Mutating a nanobody against a VapC family toxin

The target was a type II toxin-antitoxin system VapC family toxin from Terriglobia: MRLLLDTHIVLWWLLGDKQLPLLARKLVSDRGNTIFVSPVSIWEIRLKESLGKLSVPADFELRLNAESFEALPLTAKHAHAAGTLPWHHRDPFDRMLVAQAQVEKLQLLTADGVVGAYGSFVVVC

The starting nanobody, numbered sequentially along its chain, was: EVQLVESGGGLVQTGGSLRLSCTASGSILRFNSMGWYRQVPGTQYELVAGISRTGLILYEDSVKGRFTISRDNAKNTLYLQMNSLKPEDTGMYYCAGDLSVTRQSSWGQGTQVTVSS

Every structure and effect described here was computed by a predictive model, not measured.

The first trial was Leu56→Phe in the nanobody's CDR2 loop, where leucine lay against the target's Met1 and Val123. Predicted binding improved. Phenylalanine kept both contacts and also reached the target's Leu27, so the larger ring probably covered this hydrophobic patch more fully. The mutation was carried forward.

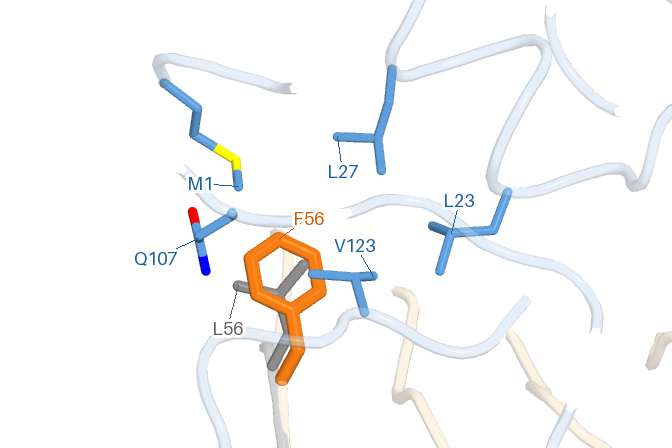
Leu56→Phe, with the old side chain in gray, the new one in orange, and target residues including Met1, Leu27 and Val123 in blue. Here and below, any dashes link polar atoms that lie close in one sampled model; only those that persist from model to model count as bonds in the text.

Next came Asp98→Trp in CDR3. The aspartate touched the target's Pro21 and Leu22 and hydrogen-bonded to the Leu22 backbone. This variant ranked far worse and was dropped. Tryptophan still met both residues, but the hydrogen bond was gone, and the binder's Ser105 lost contact with Leu22. In these surroundings, the bulky ring apparently disturbed more than it contributed.

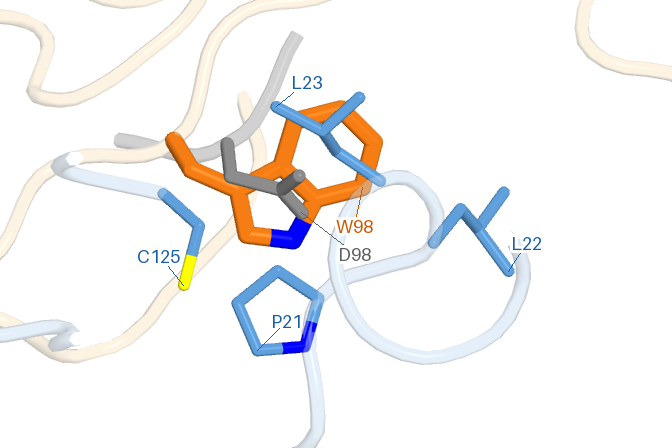
Asp98→Trp beside the target's Pro21, Leu22, Leu23 and Cys125.

The third trial, Ser105→Asn, changed a CDR3 residue that rested on the target's Leu22. Predicted binding was essentially unchanged, and serine stayed. Asparagine touched the same leucine, and although the binder's Asp98 gained a hydrogen bond to the backbone of the target's Leu23, no clear benefit followed.

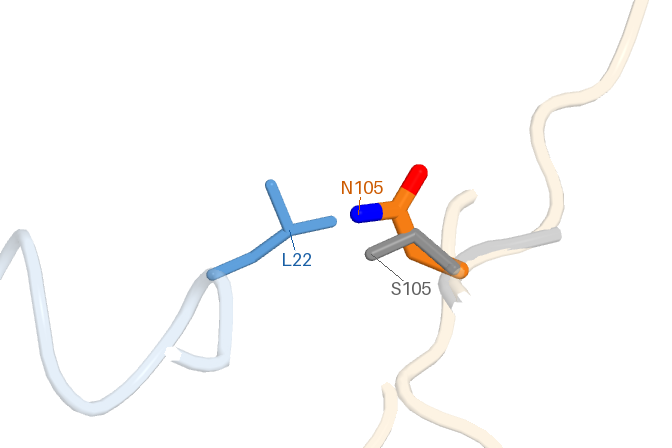
Ser105→Asn next to the target's Leu22.

The fourth trial combined Asn32→Val + Ser52→Trp + Ser105→Met. In CDR1, Asn32 hydrogen-bonded to the target backbone at Ala111 and Cys125 and lay against Val124 and Cys125. Ser52 bonded to the backbone of the target's Val124, while Ser105 touched its Leu22. The result was a far poorer predicted binder, which could not be placed reliably on the target and was discarded. Losing polar side chains along the target's C-terminal stretch may have been costly, but no single mutation could be blamed.

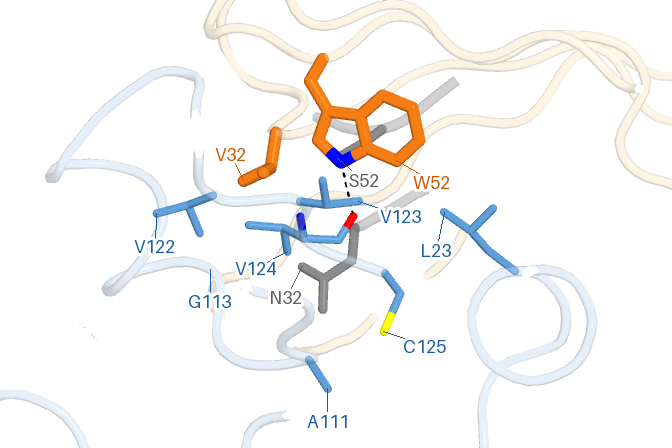
Ser52→Trp and Asn32→Val near the target's Ala111, Val124 and Cys125.

Then came Ser105→Lys, again replacing the serine that touched the target's Leu22. This design was predicted to bind more tightly and became the best design so far. Lysine lay along the target's Pro21 and Leu22 and hydrogen-bonded to the backbone of Lys18 and Leu20. Its long chain probably supplied packing while bringing its amino group within reach of the loop's carbonyl oxygens.

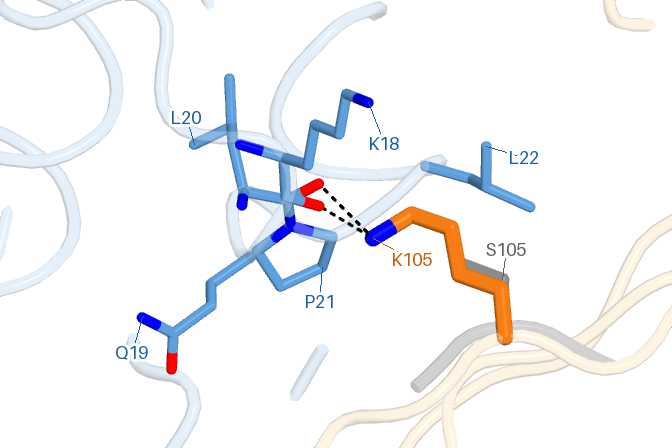
Ser105→Lys alongside target residues Lys18 through Leu22.

The sixth trial was Thr54→Gly + Asp98→Gln + Arg103→Tyr. Thr54 touched the target's Gly116 and Val124 and bonded to its Val122 backbone. Asp98 met the target's Pro21 and bonded to its Leu22 backbone, and Arg103 leaned on its Trp12. Predicted binding was greatly reduced, with no dependable arrangement of the complex, and none of the mutations was kept. Glycine removed the threonine side chain entirely, which may have mattered, though either of the other mutations could also have been responsible.

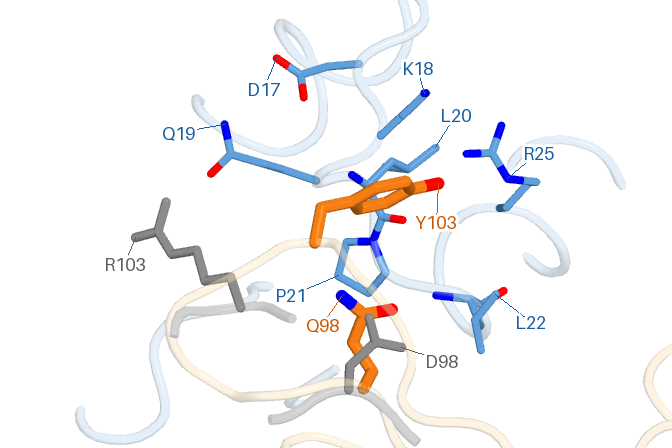
Arg103→Tyr and Asp98→Gln, laid onto the earlier design's pose, near target residues Asp17 through Leu22.

The seventh trial, Arg53→Ala, shortened a CDR2 side chain that only grazed the target's Gly113 and Val124. It ranked about level with the best design so far and was not adopted. Alanine retained a faint contact with Val124, suggesting that the arginine's length and charge had contributed little.

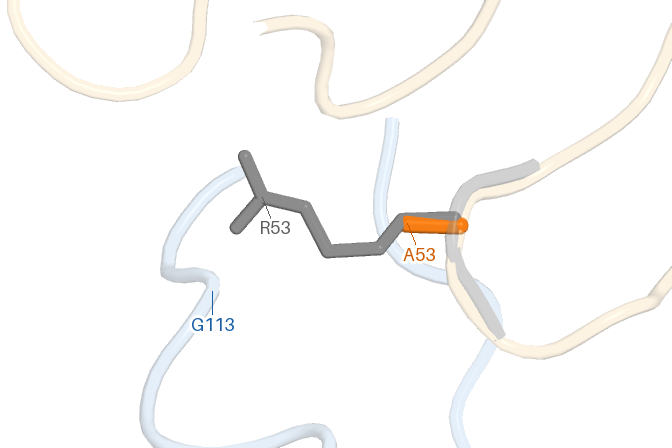
Arg53→Ala near the target's Gly113.

Ser33→Arg + Phe56→Ser + Leu58→Ala followed. Ser33 sat against the target's Leu23 and Cys125, Phe56 covered its Met1, Leu23, Leu27 and Val123, and Leu58 touched the same two leucines. The variant ranked much worse and was set aside. Its position on the target was uncertain. Stripping away hydrophobic cover and crowding the site of a small serine were both plausible causes.

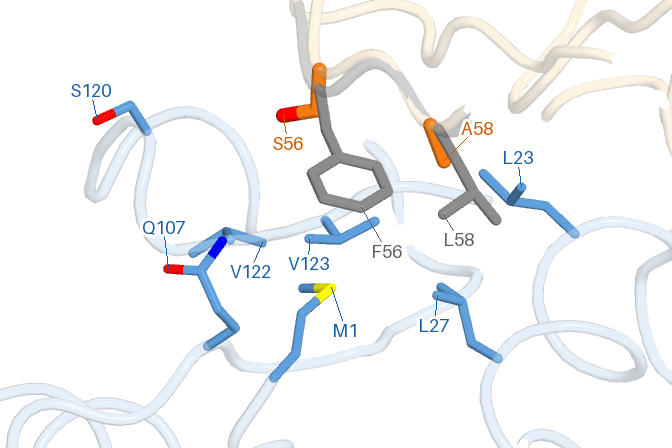
Phe56→Ser and Leu58→Ala, overlaid on the earlier design's pose, with the target's Met1, Leu23, Leu27 and Val123.

The ninth trial brought Ser52→Met + Phe56→Met + Gly97→Arg. Ser52 bonded to the target's Val124 backbone, Phe56 occupied its hydrophobic patch, and Gly97 just brushed the target's Leu22. This design was predicted to bind far more weakly and was dropped. No trustworthy complex emerged, so a lost hydrogen bond, a lost ring and added bulk all remained possible explanations.

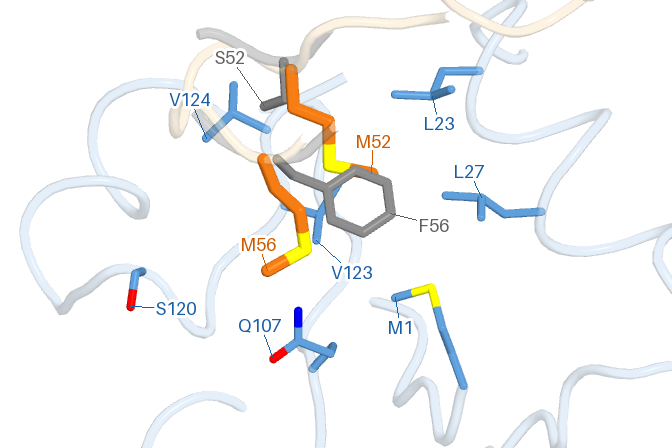
Phe56→Met and Ser52→Met, placed on the earlier design's pose, near the target's Met1, Leu27, Val123 and Val124.

The tenth trial returned to Asp98→Trp, now with Lys105 in the binder. The aspartate still touched the target's Pro21 and bonded to its Leu22 backbone. Predicted binding fell sharply, and aspartate stayed. The variant had no reliable placement, perhaps because the ring could not settle among these neighbors well enough to repay the lost bond.

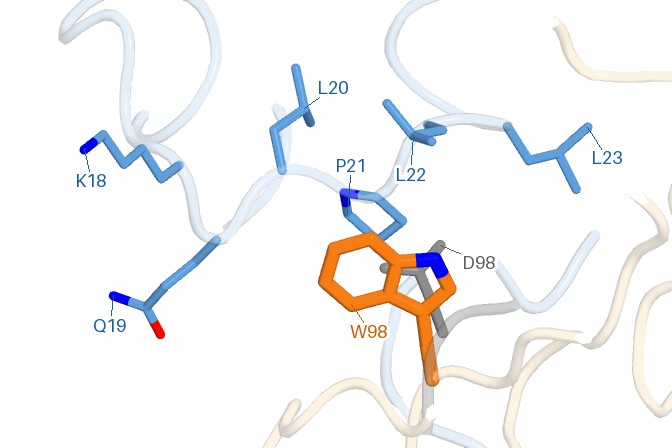
Asp98→Trp with target residues Lys18 through Leu23.

Leu58→Tyr then changed the CDR2 leucine lying against the target's helical residues Leu23 and Leu27. It gave a much poorer predicted binder and was not retained. The new contacts could not be established, but a longer, rigid side chain with a polar tip may have fitted badly against two leucines.

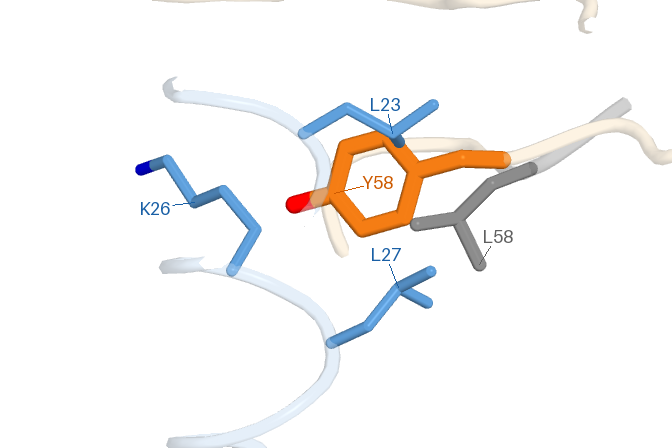
Leu58→Tyr beside the target's Leu23, Lys26 and Leu27.

The twelfth trial was Ser33→Asp, at the CDR1 serine touching the target's Leu23 and Cys125. It ranked far worse, so serine remained. The binding geometry was again unresolved. One likely difficulty was the cost of pulling a charged group out of water into largely nonpolar surroundings.

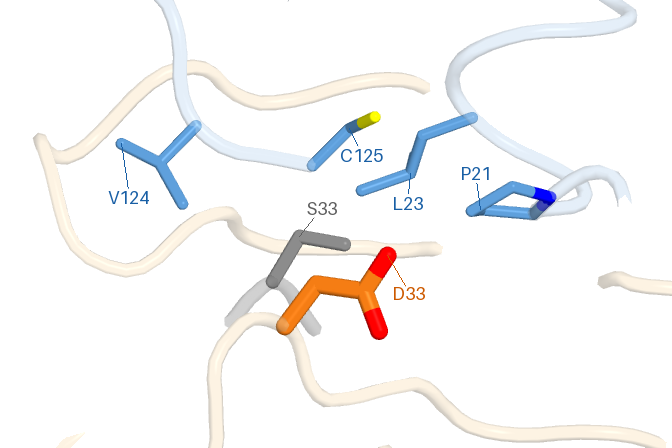
Ser33→Asp among the target's Pro21, Leu23, Val124 and Cys125.

The thirteenth trial joined Arg53→Ala + Asp98→Trp + Lys105→Asn. Arg53 skimmed the target's Gly113 and Val124, and Asp98 touched its Pro21 and bonded to its Leu22 backbone. Lys105 bonded to the target backbone at Lys18 and Leu20 while lying along Pro21 and Leu22. The combination was a better predicted binder, and all three mutations were carried forward.

Trp98 now nestled against the target's Trp12, Pro21 and Ala111 and hydrogen-bonded to its Gln19 backbone. Asn105 bonded to the target backbone at Leu20 and Leu22 and preserved the packing with Pro21 and Leu22. Elsewhere, the binder's Ser52 lost its bond to the target's Val124, and Thr54 its contact with the target's Gly116. Tryptophan had fared badly alongside serine or lysine at position 105, so asparagine may have left room for the ring while taking over the bond to Leu22. That remained an inference, since position 53 changed too.

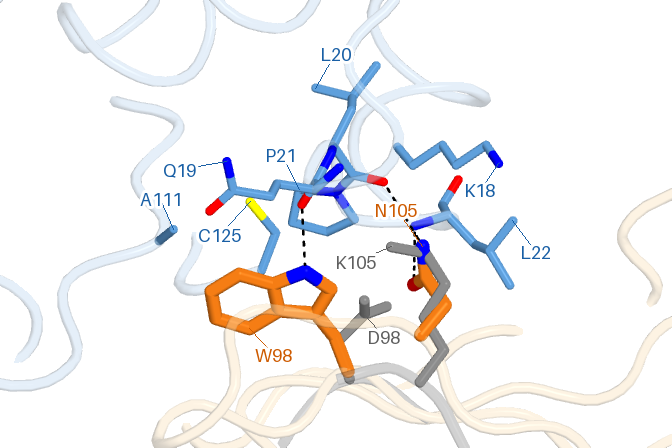
Lys105→Asn and Asp98→Trp with target residues Lys18 through Leu22 and Ala111.

Next was Ala53→Phe + Leu58→Ile + Arg103→Tyr. Ala53 scarcely reached the target's Val124, Leu58 rested on its Leu23 and Leu27, and Arg103 lay against its Trp12. Predicted binding was strongly reduced, and the variant was discarded. Without a dependable complex, contacts could not explain the loss. Arg103→Tyr had now appeared in two unfavorable combinations, but never alone.

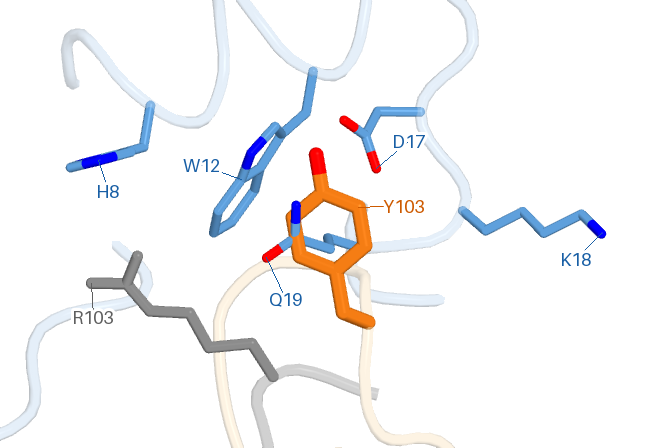
Arg103→Tyr, superimposed on the earlier design's pose, near the target's His8, Trp12 and Asp17.

The fifteenth trial, Ala96→Thr, enlarged a CDR3 residue in marginal contact with the target's Leu22. The ranking hardly moved, and alanine was kept. Threonine made fuller contact with Leu22, and the binder's Tyr37 gained a hydrogen bond to that residue's backbone. These gains did not explain the flat result.

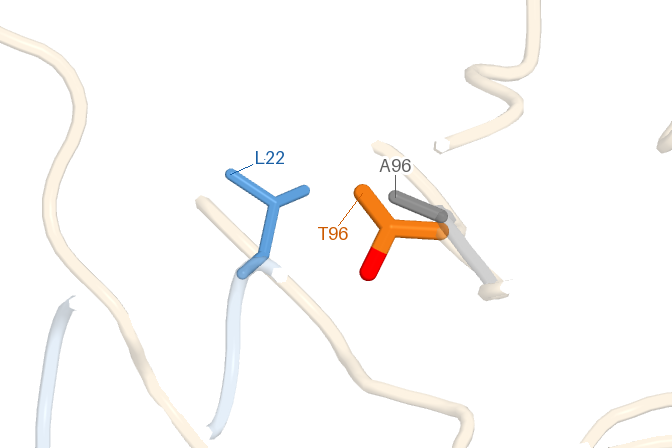
Ala96→Thr beside the target's Leu22.

The best design overall came from the thirteenth trial and carried Arg53→Ala + Leu56→Phe + Asp98→Trp + Ser105→Asn relative to the start. It ranked far better than the starting nanobody, and its interface was predicted with confidence.

Its sequence was: EVQLVESGGGLVQTGGSLRLSCTASGSILRFNSMGWYRQVPGTQYELVAGISATGFILYEDSVKGRFTISRDNAKNTLYLQMNSLKPEDTGMYYCAGWLSVTRQNSWGQGTQVTVSS

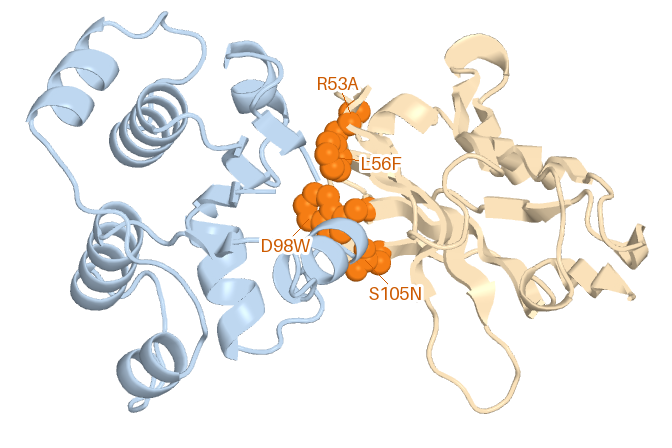
The final complex, with the target in pale blue, the binder in pale orange and the side chains that differ from the start as orange spheres.

Taken together, the predictions favored hydrophobic cover for the target's Met1, Leu23, Leu27 and Val123, supplied by phenylalanine at binder position 56 and leucine at 58. The best design kept small, neutral polar residues, Asn32, Ser33 and Thr54, to bond with the target backbone at Ala111, Cys125 and Val122, although only position 33 was tested alone. In CDR3, the predictions favored a large aromatic Trp98 accompanied by a compact, hydrogen-bonding Asn105, with Arg103 still against the target's Trp12. The untested framework added Tyr37 and Trp107 against the target's Leu22, and Leu47 and a salt-bridging Glu60 at its Lys26.

The predictions disfavored aspartate at binder position 33, tyrosine at 58, and tryptophan at 98 without its accompanying mutations. Most combinations that replaced several contacting residues also ranked far worse, and the one the predictions favored kept hydrogen bonds to the target backbone around Pro21 while adding packing beside them.